The target is ferrous iron transport protein B from Longibaculum muris.

Target sequence: MNPHEHHCQVIAIVGYPQTGKKTIIHYLSSLHPQDQFIPFHVTPDNYNNIAKMISSFHCHQIVIVCYAGQFKRDLKLFTHIHPYFQNIIVCLNFMDQAYLQQIDIPLYPLAQFLQVPLITTIAHQHKGLSLLEFCLYHRKRPTIEKSQ

Starting minibinder: MKIEKYIIKKDDEIKGYLYIIRDDDDKDKFTAILKDEDGESLMRVDSKGNIIEADFKPIKLLEFLEKIGMDLKEFIEEILSL

Backbone model:
């Protein structure tokens, strides 16, 4: 085995148009050029077949990218995709716009409902993207120590 | 009322502080206050994991979680286990 032949992951990046998939893929692919990051643009024509389309690529992980300002609409993708796959991360992008619009996102109850990692990002400002990368690759955790 | 202070470190660097304010009558009932390294309050969470709207700064929380490498669910569950 050639030690420079890395294990190639195939990671699906799924979401409606303009949720920031391209920015996320650019960031991840620059850090992990050995992996494949495949965008899946959800449209009315493919909505009912999106899980089948993803399954044909034998993806190791799936990132569902949501526009945080319309998280209820975009999270329906999770319920449609989830039954067919095990390694799913949900990313709520454009958190700056959701905050400015005073959109109430019940983050912890939502994360408890999803039972998969829920990551918040402002991808065009490169905020939150390294946490998304950590979740995909299982990086080192911090310590919390009692004072005194 | 008892206040416990915790220091949050990543790579031996202080990233923030957590203050646990426990109820006198029910030790499992508390409020946790998260502050960044500059002492700014980012989030208050109760012992059930509910984020209390006062002093909630979701963008600064996002930046904090990125610094420590934990998603929100993991972090709140660590708090709840203290």
């Amino acid at each position: 085995m050639n030690p420079h032949e890395h294990h190639c992951q195939v990671i699906a990046i799924v979401g409606y148009p303009q949720t920031g998939k391209k920015t996320i893929i650019h960031y991840l692919s620059s850090l992990h050029p050995q992996d494949q990051f495949i965008p899946f643009h959800v449209t009315p024509d493919n909505y009912n077949n999106i899980a089948k389309m993803i399954s044909s690529f034998h993806c190791h992980q799936i990132v569902i990218v949501c526009y945080a300002g319309q998280f209820k609409r975009d999270l329906k993708l999770f319920t449609h995709i989830h039954p067919y796959f095990q390694n799913i991360i949900v990313c709520l992008n454009f958190m700056d716009q959701a905050y400015l619009q005073q959109i109430d996102i019940p983050l912890y109850p939502l994360a408890q409902f999803l039972q998969v990692p829920l990551i918040t990002t402002i991808a065009h400002q490169h905020k939150g993207l390294s946490l998304l990368e950590f979740c995909l690759y299982h990086r080192k955790r911090p310590t919390i120590e009692k004072s005194q | 009322m008892k206040i416990e202070k915790y220091i949050i470190k990543k790579d031996d660097e202080i990233k923030g502080y957590l203050y646990i304010i426990r109820d006198d009558d029910d030790k499992d009932k508390f409020t946790a206050i998260l502050k960044d390294e500059d002492g700014e309050s980012l989030m208050r969470v109760d012992s059930k994991g509910n984020i209390i709207e006062a002093d909630f700064k979701p963008i600064k929380l996002l930046e904090f979680l990125e610094k420590i490498g934990m998603d929100l669910k993991e972090f709140i569950e660590e708090i709840l286990s203290l």

All structures and binding outcomes here come from computed models of the complex, not from measurements.

## K10F

The substitution K10F, in the binder's first strand, gives a predicted gain over the starting design and is carried forward. With Lys10, the binder has no reliable placement on the target. Phe10 rests against the target's Lys140, Arg141 and Pro142. An aromatic ring probably suits the proline and the nonpolar stems of this basic loop better than another positive charge does.

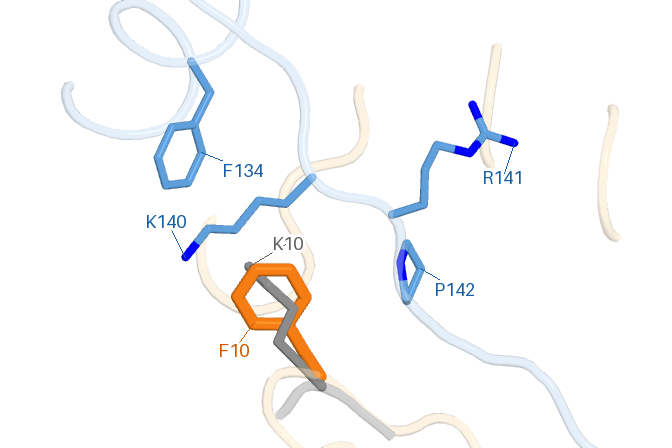
K10F beside the target's Phe134, Lys140, Arg141 and Pro142, with the old side chain gray, the new one orange and target residues blue. These views use one predicted model apiece and draw its polar contacts as dashes; the text follows the consensus of the predictions, so the two can differ.

## P58I

In the binder's first helix, P58I causes a large predicted loss. Pro58 lies against the target's Tyr99, whereas the mutant cannot be placed with confidence. Branched isoleucine may fit this spot poorly, but the contacts do not reveal why.

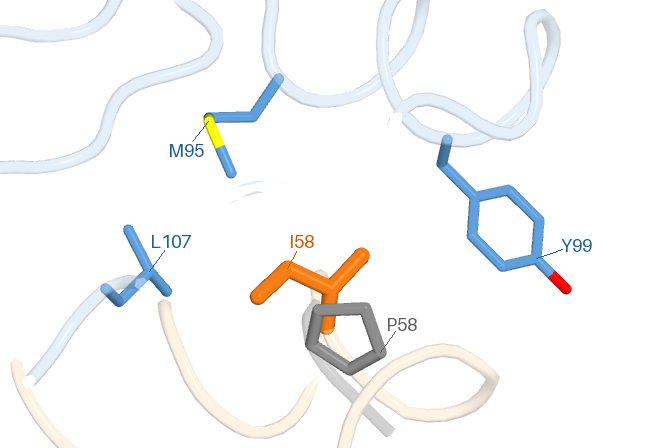
P58I with the target's Met95, Tyr99 and Leu107.

## D71K

The loop mutant D71K is predicted to bind far worse than the best design so far. The binder's Asp71 forms a salt bridge with the target's Arg139, and with lysine the modelled complex becomes uncertain. Repulsion between lysine and arginine is a plausible cause.

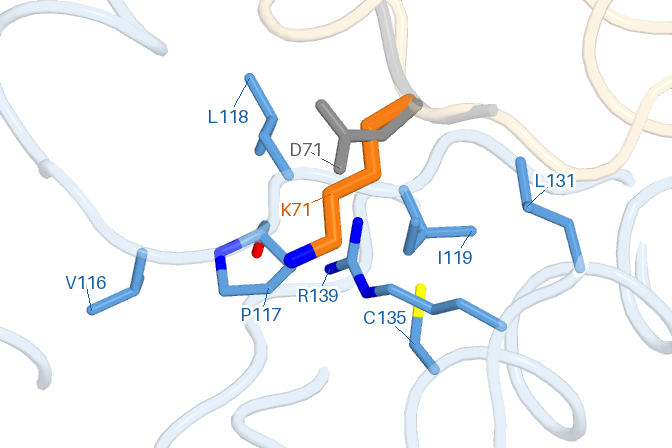
D71K, overlaid on the earlier design's pose, near the target's Leu131, Cys135 and Arg139.

## F75Q

F75Q, in the binder's second helix, underperforms badly in silico. Phe75 only grazes the target's Ile144, yet the mutant has no dependable binding position. So light a contact hardly explains the loss; the ring may also support the binder's own fold.

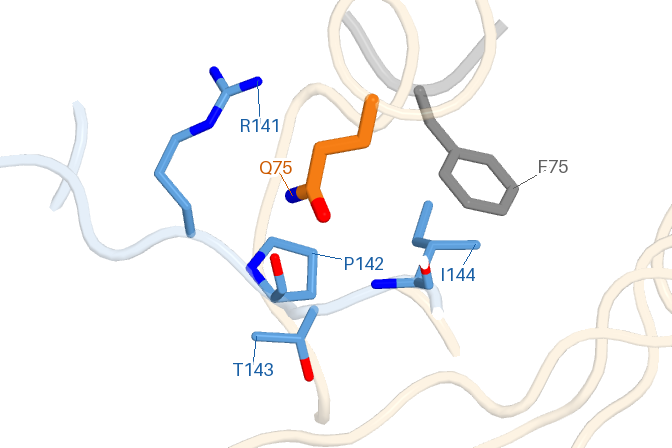
F75Q, overlaid on the earlier design's pose, with the target's Arg141, Pro142, Thr143 and Ile144.

## E4K

Reversing a charge in the first strand with E4K makes a much poorer predicted binder. The binder's Glu4 lies along the target's Lys146 and forms a salt bridge with it, while the mutant finds no convincing placement. Lysine presumably turns attraction into repulsion.

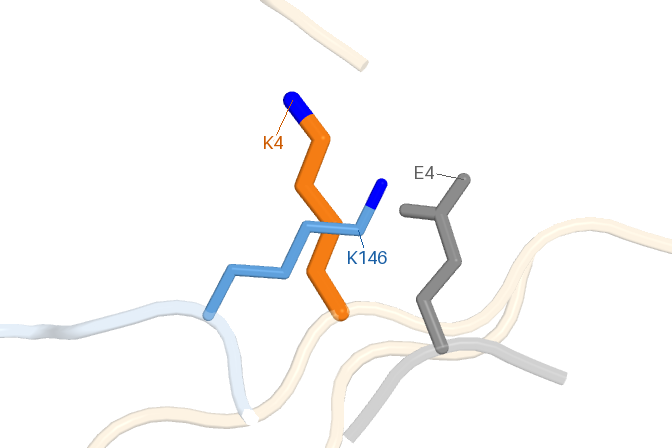
E4K, overlaid on the earlier design's pose, next to the target's Lys146.

## F10Q

F10Q brings a predicted loss. Phe10 covers the target's Lys140, Arg141 and Pro142, but with Gln10 the binder's position is again uncertain. Since glutamine is neutral, the earlier gain probably reflects the ring itself as well as any relief from lysine's charge.

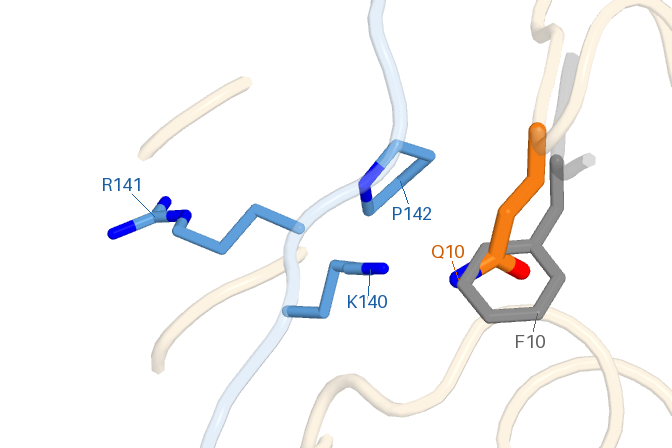
F10Q with the target's Lys140, Arg141 and Pro142.

## L62I

The first-helix mutant L62I outperforms the best design so far in silico and takes its place. Leu62 contacts the target's Met95, Thr120, Thr121, Ile122 and Lys127, and Ile62 keeps all but Thr121. Elsewhere, the binder's Glu77 meets the target's Tyr108, while the binder's Ile59 leaves Met95. Isoleucine's shape may seat the binder better on this largely nonpolar patch, although the contacts alone do not establish that.

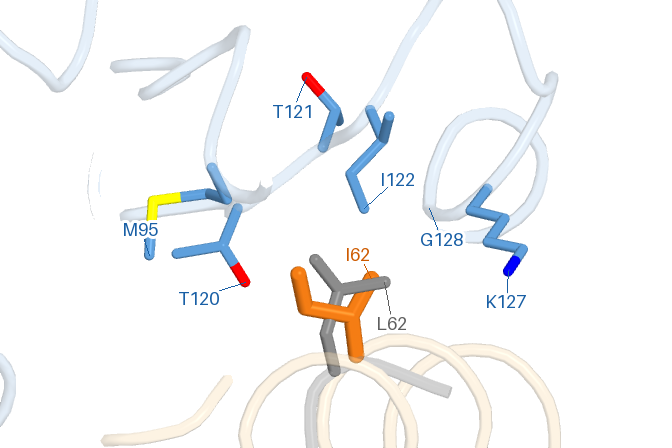
L62I among the target's Met95, Thr120, Thr121, Ile122 and Lys127.

## I62A

With I62A, predicted binding drops sharply. Ile62 reaches the target's Met95, Thr120, Ile122 and Lys127, whereas the alanine mutant has no reliable docking position. A methyl group is probably too small to fill the space between them.

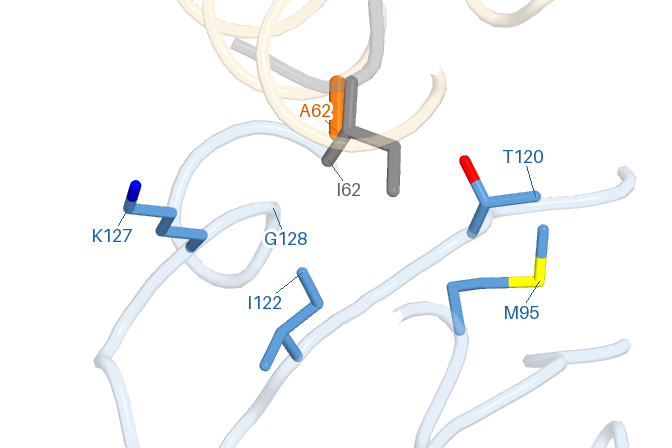
I62A with the target's Met95, Thr120, Ile122 and Lys127.

## E4F

E4F also produces a large predicted loss. In the best design so far, Glu4 still lies against the target's Lys146, though without a salt bridge, and with Phe4 the complex is poorly defined. Taken with E4K, this suggests that an acidic side chain suits the position better than a basic or aromatic one.

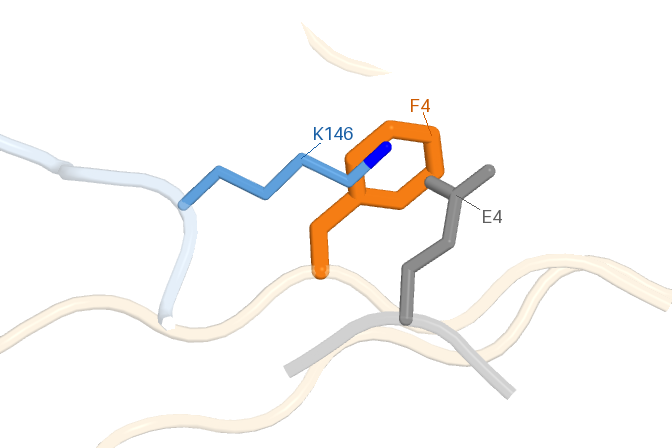
E4F, overlaid on the earlier design's pose, beside the target's Lys146.

## I62M

I62M leaves predicted binding about the same, so isoleucine stays. Met62 keeps the target's Thr120, Ile122 and Lys127 and trades Met95 for Thr121, while the binder's Ile59 regains Met95. The patch appears to accept a flexible nonpolar side chain of similar size.

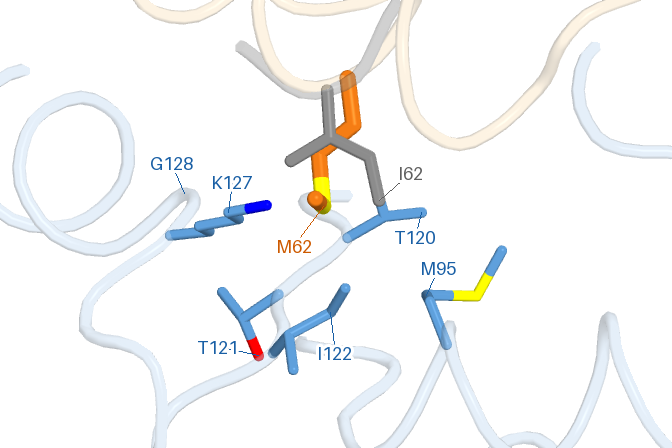
I62M among the target's Met95, Thr120, Thr121, Ile122 and Lys127.

## G49F and L72V

Together, G49F in a loop and L72V in the second helix are predicted to bind far worse. Beforehand, the binder's Gly49 just brushes the target's Tyr108, and Leu72 leans on the target's Leu107. Afterwards, no placement is trustworthy. Phenylalanine could crowd or strain the loop, and valine could fall short of Leu107, but their effects cannot be separated.

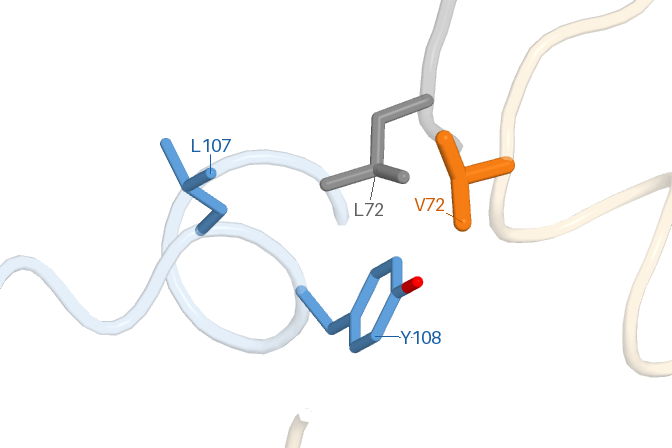
L72V with the target's Leu107 and Tyr108.

## E77D

E77D, in the second helix, makes a better predicted binder and is kept. Glu77 simply rests against the target's Tyr108, whereas Asp77 forms a hydrogen bond with it. The shorter side chain probably holds its carboxylate at a better distance from the tyrosine hydroxyl.

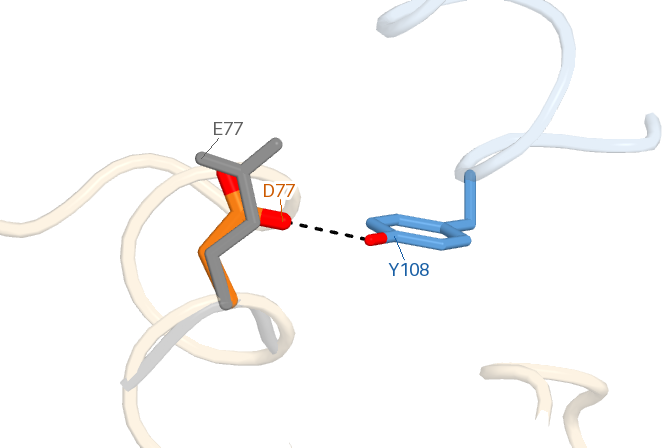
E77D beside the target's Tyr108.

## S41P and I62F

The mutant combining S41P and I62F underperforms in silico. Binder loop position 41 makes no lasting target contact as either serine or proline. Phe62 retains the target's Met95 and Thr120 but exchanges Ile122 and Lys127 for Tyr99 and Leu107. The ring may be too bulky for isoleucine's place, or proline may distort the loop; neither substitution is tested alone.

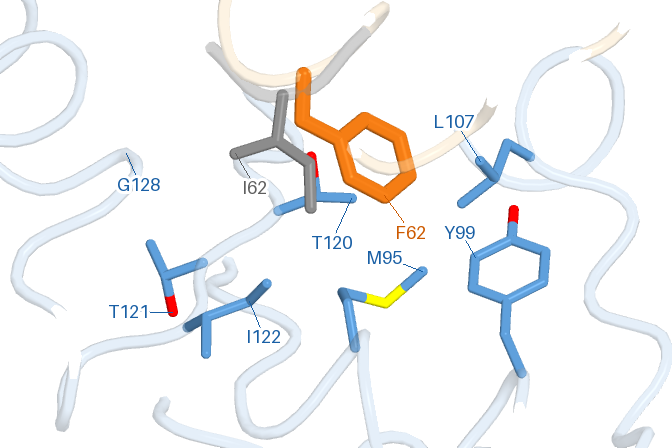
I62F with the target's Met95, Tyr99, Leu107, Thr120 and Ile122.

## K5W

A predicted loss follows K5W in the first strand. Lys5 and Trp5 both touch the target's Ser147 and form a backbone hydrogen bond with it, which requires no particular side chain. The mutant even adds a salt bridge between the binder's Glu74 and the target's Arg139, so the contacts leave this loss unexplained.

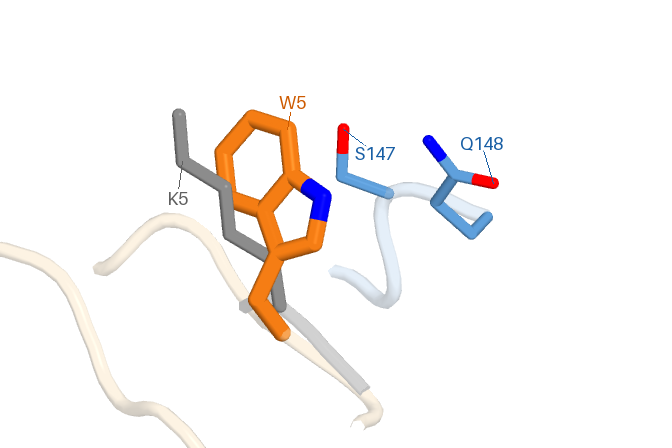
K5W next to the target's Ser147 and Gln148.

## F10Y and I62R

Pairing F10Y with I62R gives a far poorer predicted binder. In the best design so far, Phe10 contacts the target's Phe134, Lys140, Arg141 and Pro142, and Ile62 sits on the patch around Met95 and Ile122. The mutant cannot be confidently positioned. Arginine brings a charge to a nonpolar site beside the target's Lys127, a plausible penalty, but tyrosine's hydroxyl may also contribute.

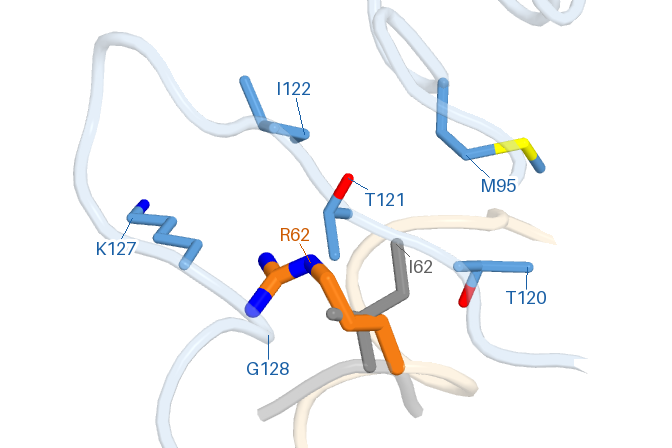
I62R among the target's Met95, Thr120, Ile122 and Lys127.

## K48D

The loop substitution K48D makes little difference in silico and is not kept. Lys48 and Asp48 each make only glancing contact with the target's Tyr108. Charge seems to matter little at this edge of the interface.

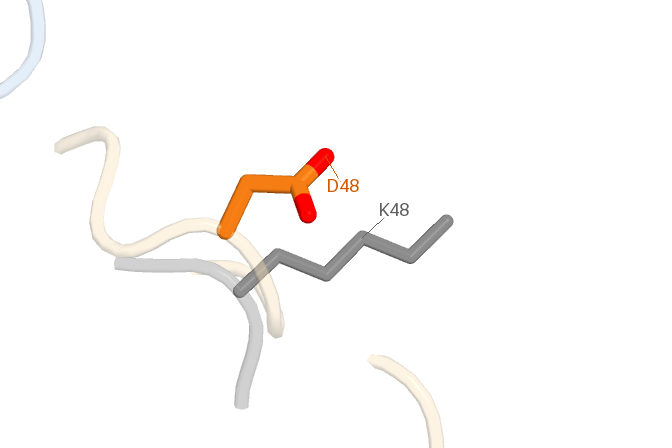
K48D, with no target residue close enough to be drawn.

## P58R and E66D

P58R and E66D, both in the first helix, yield a predicted gain and are carried forward together. Arg58 lies against the target's Tyr99, as proline did. Glu66 forms hydrogen bonds with the backbone of the target's Gly128, Leu129 and Ser130, and with the Ser130 side chain. Asp66 instead bonds to the backbone of Gly128, Ser130 and Leu131. These residues lead into a target helix, whose exposed backbone NH groups may suit a short carboxylate.

The binder's Ile59 also gains contact with Tyr99, and its Asp71 and Glu74 form salt bridges with the target's Arg139. Neither substitution can be credited alone.

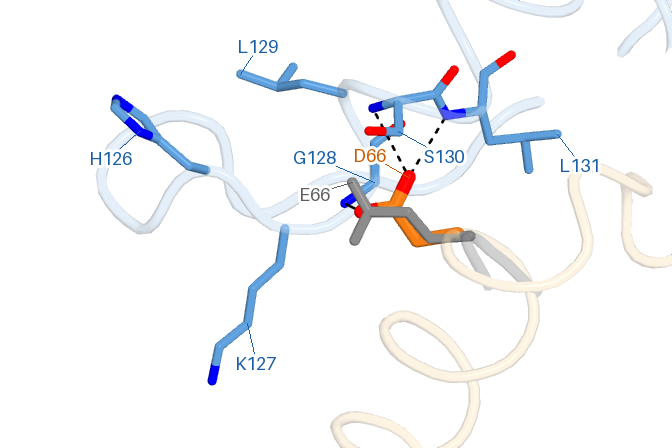
E66D with the target's Gly128, Leu129, Ser130 and Leu131.

## D71P

D71P is predicted to bind better and is kept. Asp71's salt bridge with the target's Arg139 gives way to nonpolar contact between Pro71 and the target's Leu131 and Cys135. The binder's Glu74 also loses its bridge to Arg139, and its Glu78 leaves the target's Ile144. Proline's snug fit, and perhaps a stiffer loop, apparently outweigh these losses. The bridge is thus dispensable in the model, suggesting that D71K suffered from the added positive charge.

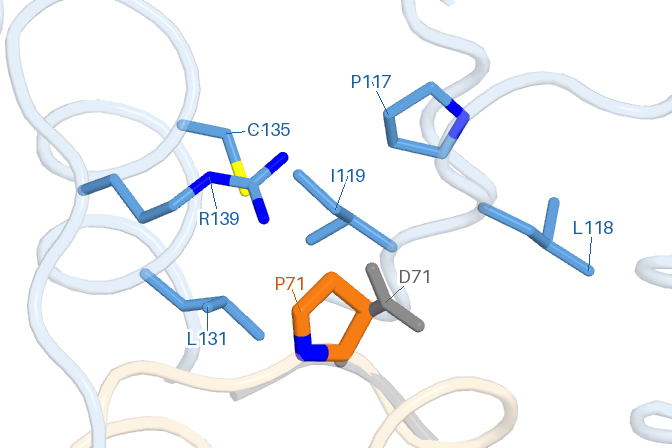
D71P near the target's Leu131, Cys135 and Arg139.

## What the predictions favor

The best design carries K10F, P58R, L62I, E66D, D71P and E77D. It has a confidently modelled interface and is predicted to bind far better than the starting design.

Final sequence: MKIEKYIIKFDDEIKGYLYIIRDDDDKDKFTAILKDEDGESLMRVDSKGNIIEADFKRIKLIEFLDKIGMPLKEFIDEILSL

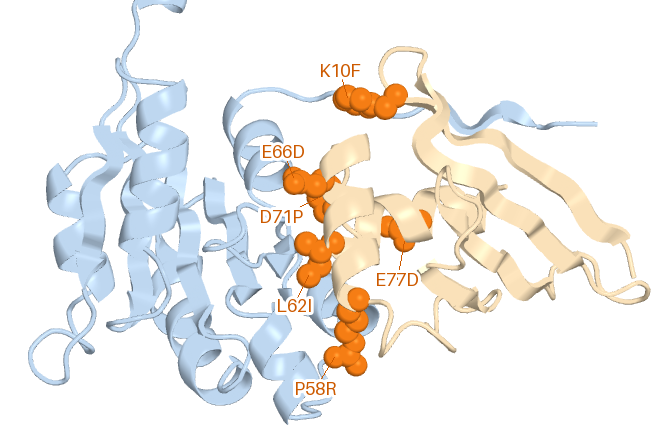
The final complex, with the target pale blue, the binder pale orange and side chains that differ from the start as orange spheres.

The predictions favor a binder strand that pairs with the target's Thr143, Glu145 and Ser147 through the backbone of Lys9, Ile7 and Lys5. That strand does best with glutamate at position 4, facing the target's Lys146, and phenylalanine at position 10, against the target's Pro142 loop.

In the first helix, they favor isoleucine or methionine at position 62, on the target's Thr120 and Ile122. Asp66, bonded to the target backbone around Ser130, is favored in combination with Arg58. Further along the binder, Pro71 suits the target's Leu131 and Cys135, Leu72 meets Leu107, Phe75 meets Ile144, and Asp77 offers Tyr108 a hydrogen bond.

The models argue against lysine at binder positions 4, 10 and 71, all near basic target residues, and against glutamine in place of Phe10 or Phe75. They also disfavor alanine at 62, isoleucine at 58, and aromatic rings at 4 or 5.